Target, a DUF3846 domain-containing protein from Gemmiger: MNQNEEIRVLYVQPGKYPEEIKIPNTLETFQKYVCGSIESVRLDRDAYIICNDEGKLLPLPPNRLYGPTDFFAGPFLICGDGGEDLISLTDSQITKLQNMRKNITHP

Starting nanobody: EVKLVESGGGLVQPGGSLRLSCAASGSAVIINIMGWYRQTPGKQRDLVADITRYGTAFYGDSVKGRFTISRDNTKNTVYLQMNSLKPEDTAVYYCYGFSRRLKRYWGQGTQVTVSS

This is the structural model for those sequences.
């Protein structure tokens, strides 16, 4: 039960390629990785971006563009949407996201 | 504790419009994303649309261009304007919220029926 609380996610740091990591599926862990309070942005039907709610105000370093006029500040995570909980990304999702040439996954 | 209360469902003819509302009450909890799923008998809930506190919306492919999601943060209320309704839009529509603390909340659902 508690030993199976880790999930596979992509960790996206400024200037670095996304890194696949396994982390505890707890609020405290997500807050630690994004360096503060949580904001959630839907990436697609099956995935969320978990980022810092106040990253631009702190500030945290600029990370990735989001659309034509916005950006994520600081490190963020990409996680699967399990409906009730955040869940591991599938192998297919990880491969797709790491192979994308879009700004969200490219340094 | 957060409670989500939907309203605005009903029976409408094809090509018609409905406006759904969902109010979050009883909470100081910040709800980062509010939105709608829908479900037909025998199927899993399907994402219709959701929207962040800052107005960033996502739409499912089957509703893009016909549905518009909006949000009033002062009332903690999300709205779904449904235009050009089709029989395949018939479903129970569930409001949902996703809090800053990564907790999901679901409404009780409201029936939308599109039929001649």
């Amino acid at each position: 039960m508690n030993q199976n609380e880790e999930i596979r996610v992509l960790y996206v740091q400024p200037g670095k390629y996304p890194e696949e990591i396994k982390i505890p599926n707890t609020l405290e862990t997500f807050q630690k990785y994004v360096c503060g309070s949580i904001e959630s942005v839907r990436l697609d039907r099956d995935a969320y971006i978990i980022c810092n709610d106040e990253g631009k105000l702190l500030p945290l370093p600029p990370n990735r563009l989001y659309g034509p006029t916005d950006f994520f500040a600081g490190p963020f995570l990409i996680c699967g949407d399990g409906g009730e909980d955040l869940i591991s990304l599938t192998d297919s999702q990880i491969t797709k996201l790491q192979n994308m040439r879009k700004n969200i996954t490219h340094p | 504790e957060v409670k989500l209360v939907e309203s605005g469902g009903g029976l409408v003819q094809p090509g018609g419009s409905l406006r759904l509302s969902c109010a979050a009450s009883g909470s100081a909890v910040i709800i980062n994303i509010m939105g709608w799923y829908r479900q037909t008998p025998g199927k899993q809930r399907d994402l219709v649309a959701d929207i962040t506190r800052y107005g960033t919306a996502f739409y499912g492919d089957s509703v893009k261009g016909r549905f518009t999601i909006s949000r009033d943060n002062t009332k903690n209320t999300v709205y779904l304007q449904m235009n050009s309704l089709k029989p395949e839009d018939t479903a129970v529509y569930y409001c949902y919220g996703f809090s800053r603390r990564l907790k999901r909340y679901w409404g009780q659902g409201t029936q939308v029926t599109v039929s001649s």

The site comprised the target's helical L27 and F30, a strand running from I38 through R42, nearby Y48 and Y66, and loops bearing D53, D81, E84 and L86. The nanobody approached it with all three CDRs and several framework residues. Numbering is sequential along each chain. All structures and outcomes here were computed, and none was tested experimentally. Each variant was built on and compared with the incumbent, the best design up to that point.

Swapping Y to R at position 54, F to I at 58 and R to P at 101 made predicted binding far weaker. The original residues had hydrogen-bonded to target D53, rested on target R42 and D44, and touched target L27, respectively. The variant could not be placed reliably, and no single swap could be blamed.

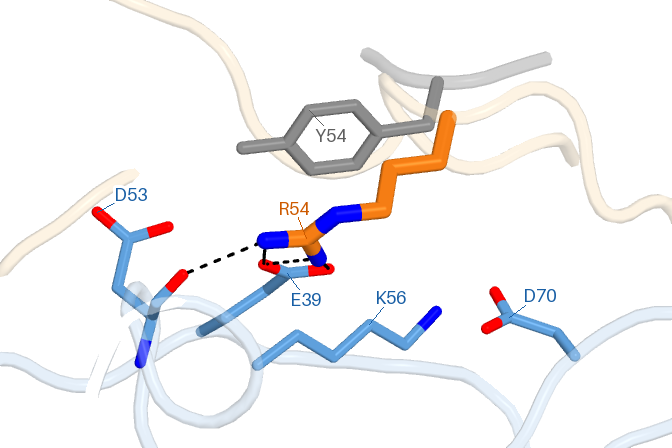
Y to R at position 54 near target E39, D53, K56 and D70, with the old side chain gray, the new one orange and target residues blue. Here and below, any dashes link polar atoms that lie close in one sampled model; the text goes by what most predictions agree on, which may be fewer bonds.

L to V at position 102, in CDR3, ranked far worse. Leucine had filled a hydrophobic patch formed by target L27, F30, I38 and L86. Valine kept only L27 and L86, probably because it was too short to span the patch.

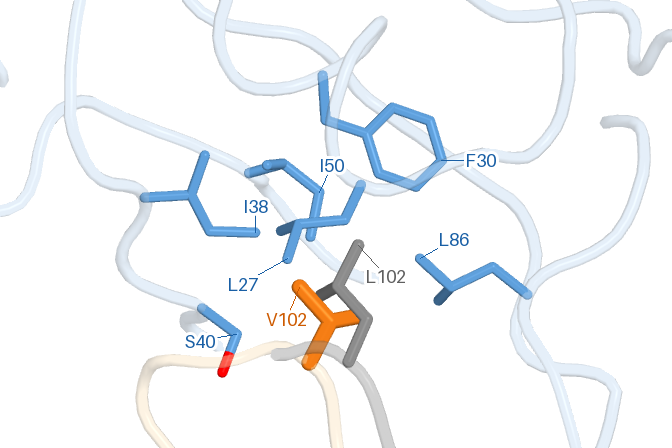
L to V at position 102, with target L27, F30, I38 and L86.

The variant with R to Q at position 53, in CDR2, was predicted to bind worse. Arginine had formed salt bridges with target E39 and D53, whereas neutral glutamine made no lasting contact, suggesting that the charge mattered. The hydrogen bond from binder N32 also moved from the target backbone at I38 to S40.

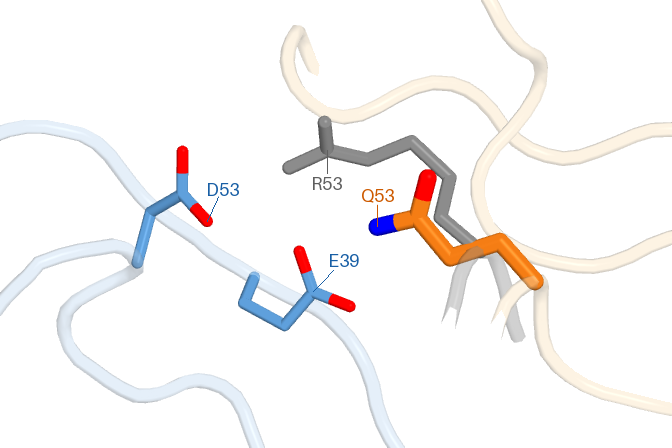
R to Q at position 53, with target E39 and D53.

R to S at position 101, in CDR3, left the ranking about the same. Arginine had leaned on target L27, which serine only grazed, so that contact seemed to contribute little. The incumbent was retained.

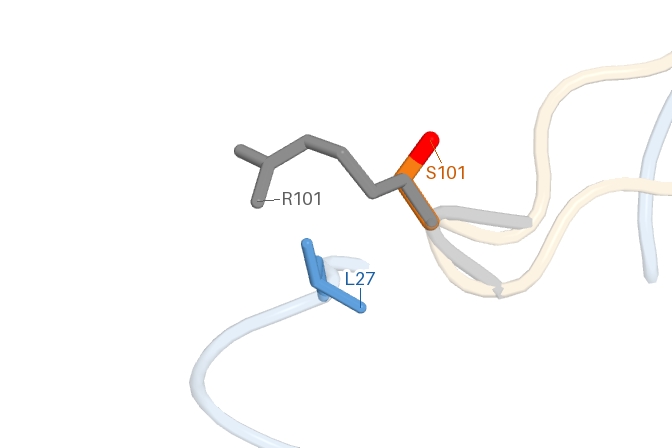
R to S at position 101, with target L27.

With F to L at position 58, in CDR2, predicted binding was far weaker. The phenylalanine ring had lain against target R42 and D44, and with leucine no dependable complex emerged. A flat aromatic face can stack on arginine in a way that a branched aliphatic group cannot, which may explain the loss.

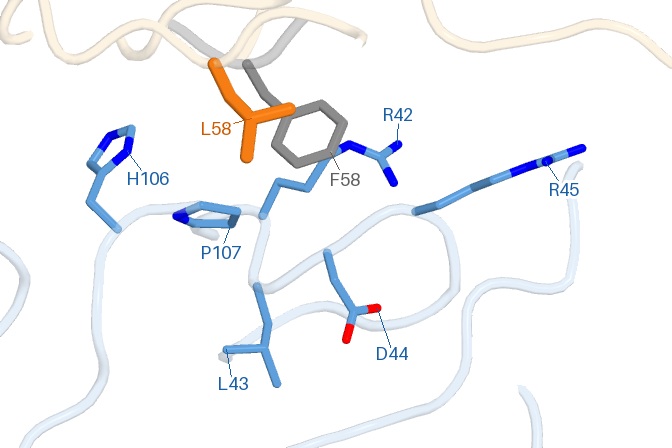
F to L at position 58, with target R42, L43, D44 and R45.

F to M at position 58 ranked far worse. Methionine still met target R42 but missed D44. Binder L47 picked up target R45, while binder N32 lost its bond to target I38 and binder R101 left target L27. Hydrophobicity alone apparently could not replace the ring.

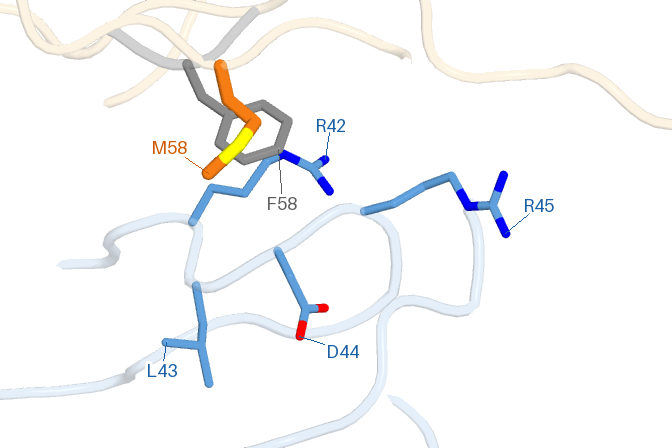
F to M at position 58, with target R42, L43, D44 and R45.

The swap of T to H at position 56, in CDR2, was predicted to bind better, and this variant became the incumbent. Both residues sat against target Y66. The imidazole may have offered the tyrosine a broader surface, although the unchanged partner did not establish a cause.

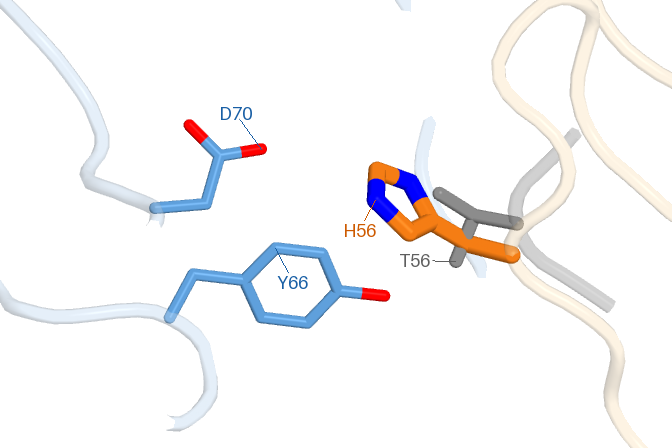
T to H at position 56, with target Y66 and D70.

R to G at position 100, in CDR3, ranked worse. In the incumbent, arginine had covered target I38 and formed a salt bridge with target D53. Glycine merely brushed target L27 and I38. Removing the side chain plausibly cost both packing and a polar link, and may have loosened the loop.

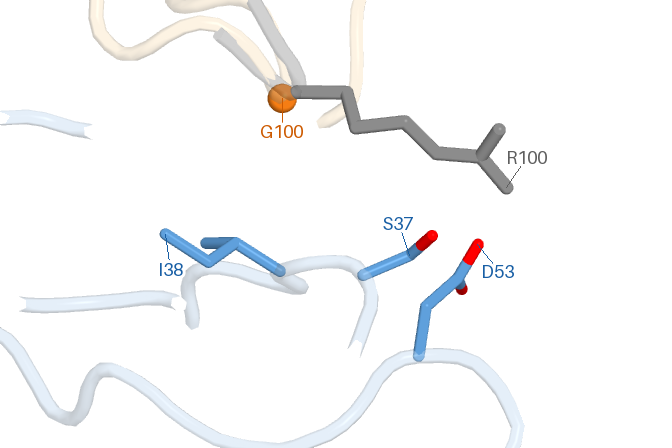
R to G at position 100, with target S37, I38 and D53.

Predicted binding was weaker with R to N at position 53. The salt bridges to target E39 and D53 gave way to a faint contact with E39. Binder N32 left target I38 and E39 for the S40 backbone, and binder Y54 lost its bond to target D53. New links from binder H56 to target Y66 and binder R100 to target E39 evidently did not compensate. As with glutamine, a neutral amide seemed a poor match for this acidic pair.

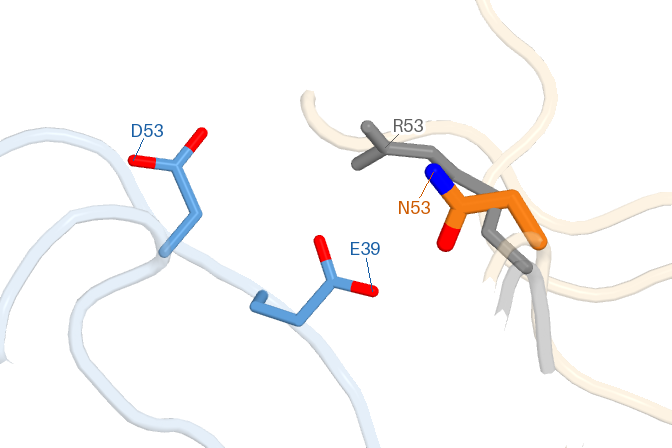
R to N at position 53, with target E39 and D53.

R to Q at position 100 ranked better and joined H56 in the incumbent. Glutamine kept the packing on target I38, exchanged the salt bridge to target D53 for a hydrogen bond, and added a bond to the I38 backbone. Binder Y54 also settled against target E39. Here, well-placed hydrogen bonds appeared to matter more than charge.

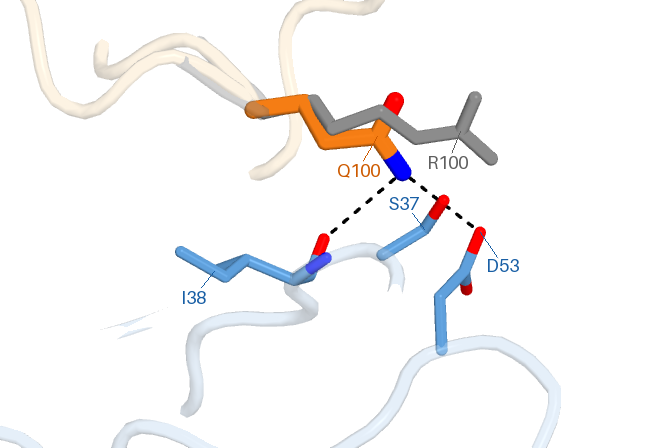
R to Q at position 100, with target S37, I38 and D53.

A variant combining R to H at position 53, H to P at 56 and F to E at 58 was predicted to bind far worse. It yielded no trustworthy arrangement on the target. The replaced residues had engaged target E39 and D53, Y66, and R42, D44 and R45, respectively. Losing the arginine and the phenylalanine ring were both plausible causes, but the swaps could not be separated.

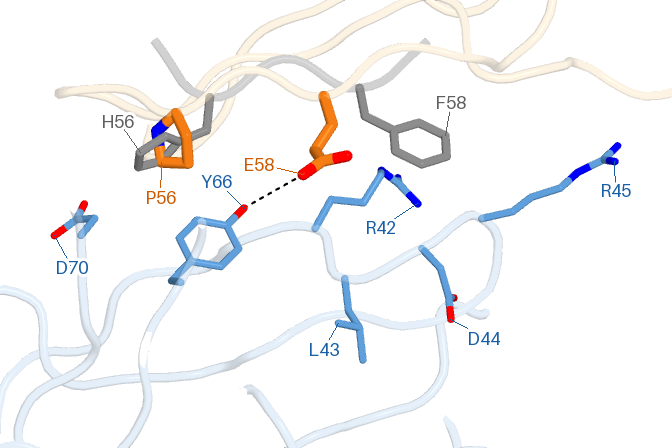
F to E at position 58 and H to P at 56, with target R42, D44, R45, Y66 and D70.

L to F at position 102 gave weaker predicted binding. Phenylalanine retained target L27, F30, I38 and L86 and also reached target I50, so the contacts did not explain the decline. The rigid ring may have fitted the patch less comfortably than leucine.

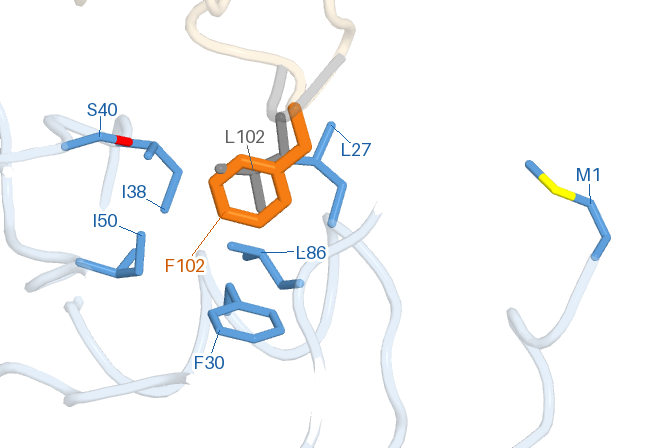
L to F at position 102, with target L27, F30, I38, I50 and L86.

L to P at position 102 ranked far worse. Proline kept target F30 and L86 but lost L27 and I38. Binder Q100 also lost its bond to the target I38 backbone, and binder R101 came away from target L27, suggesting that proline both underfilled the patch and distorted CDR3.

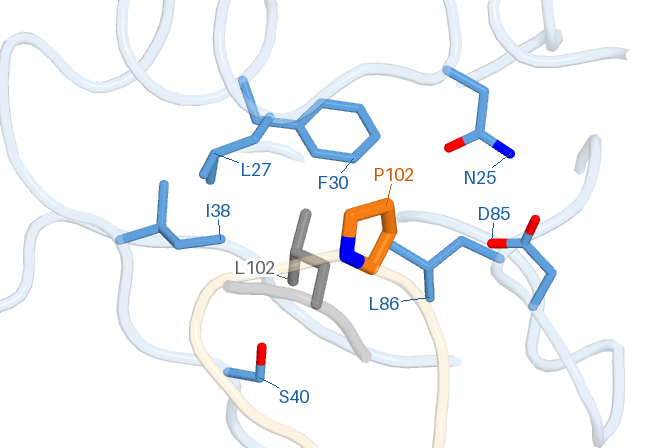
L to P at position 102, with target L27, F30, I38 and L86.

For N to Y at position 32, in CDR1, predicted binding was far weaker. Tyrosine preserved the bond to the target I38 backbone and spread its packing from E39 to I38 and S40, while binder T52 gained target V41. However, binder Q100 lost its hold on target I38 and D53. The larger ring probably crowded out the glutamine.

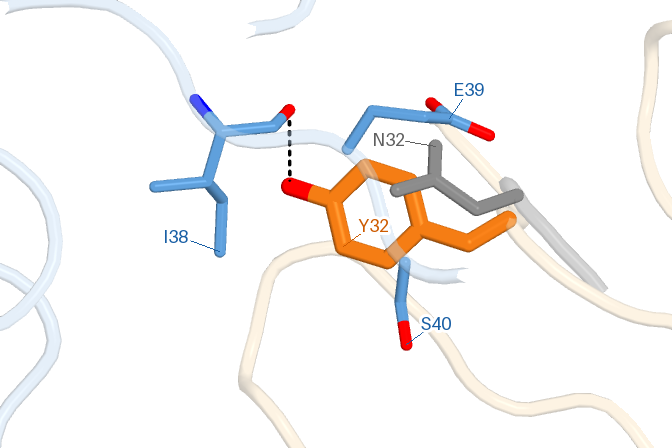
N to Y at position 32, with target I38, E39 and S40.

Q to F at position 100 was predicted to bind far worse. Glutamine's hydrogen bonds and I38 packing were replaced by a nonpolar ring against target E39 and D53, likely poor company for carboxylates. Binder H56 gained target D70, but binder N32 lost its bond to target I38, and binder R101 and L102 both left target L27.

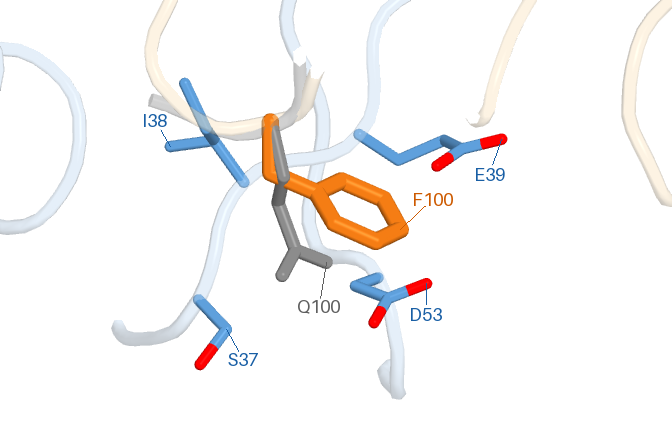
Q to F at position 100, with target S37, I38, E39 and D53.

Together, F to Y at position 98, L to I at 102 and R to K at 104 ranked worse. Among these CDR3 residues, Y98 kept target S40 and Y48 but lost L86, and I102 lost target L27. K104 retained target Y48, D81 and G83 and added a hydrogen bond to Y48, but left E84 and lay near the like-charged target R42. Thinner hydrophobic packing was a possible cause, though no swap was isolated.

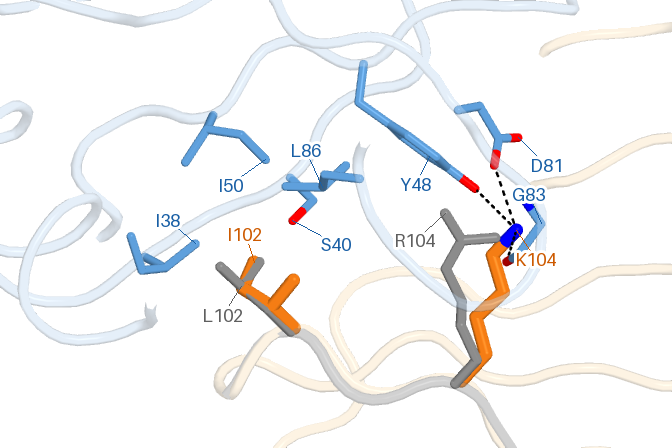
R to K at position 104 and L to I at 102, with target I38, Y48, D81, G83 and L86.

Predicted binding was far weaker with T to V at position 52, R to S at 101 and L to I at 102. Position 52 only skimmed the target strand with either residue, and S101 scarcely reached target L27. I102 lost target L27 and I38, and binder Y54 lost its bond to target D53. Since S101 alone had been neutral in an earlier incumbent, isoleucine was a reasonable but unproven suspect.

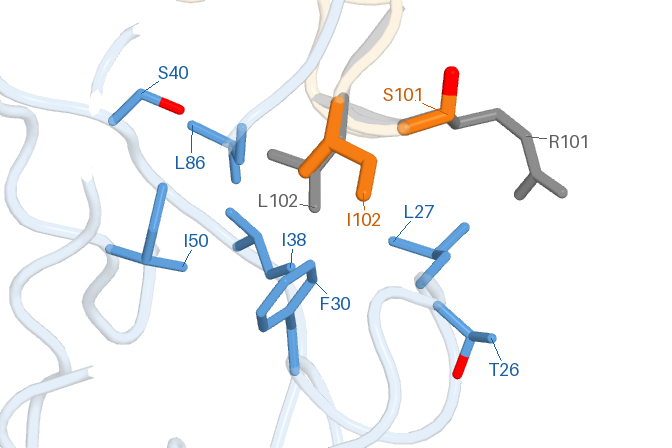
L to I at position 102 and R to S at 101, with target L27, F30, I38 and L86.

The combination of Y to R at position 54, F to W at 58 and R to K at 104 ranked better and became the incumbent. R54 gave up tyrosine's packing on target E39 but formed a salt bridge and a backbone hydrogen bond with target D53. W58 kept an aromatic face on target R42, D44 and R45. K104 again traded target E84 for a hydrogen bond to Y48, keeping D81 and G83 despite the nearby positive R42. In the framework, L47 gained a backbone bond to target R45 and W106 packed on target E84, while Y37 lost its bonds to target R42 and D81. The gain could not be assigned to one swap, and both R54 and K104 had also appeared in weaker combinations.

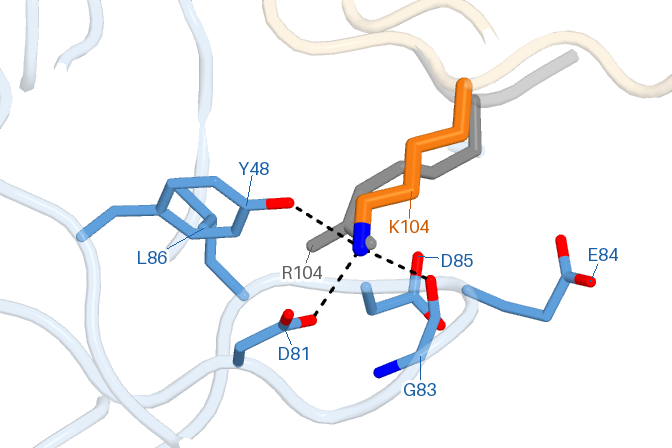
R to K at position 104, with target Y48, D81, G83 and E84.

That variant was the best overall, carrying R54, H56, W58, Q100 and K104. It was predicted to bind far better than the starting nanobody, with a confidently modelled interface.

Best design: EVKLVESGGGLVQPGGSLRLSCAASGSAVIINIMGWYRQTPGKQRDLVADITRRGHAWYGDSVKGRFTISRDNTKNTVYLQMNSLKPEDTAVYYCYGFSQRLKKYWGQGTQVTVSS

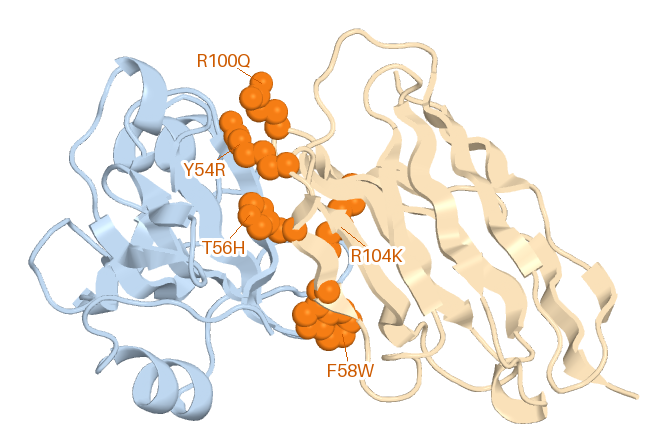
The whole final complex, with the target pale blue, the binder pale orange and side chains that differ from the start as orange spheres.

The predictions favored leucine at binder position 102 for the target's L27, F30, I38 and L86 patch, and an aromatic ring at 58 over target R42 and D44. Around target I38, E39 and D53, they favored arginine at 53, glutamine at 100 and the compact asparagine at 32. Histidine suited position 56 beside target Y66, while 101 tolerated serine. R54, W58 and K104 were supported only as a set. The predictions argued against shorter, bulkier or backbone-constraining residues at 102, nonaromatic residues at 58, neutral amides at 53, glycine at 100, and large rings at 32 or 100.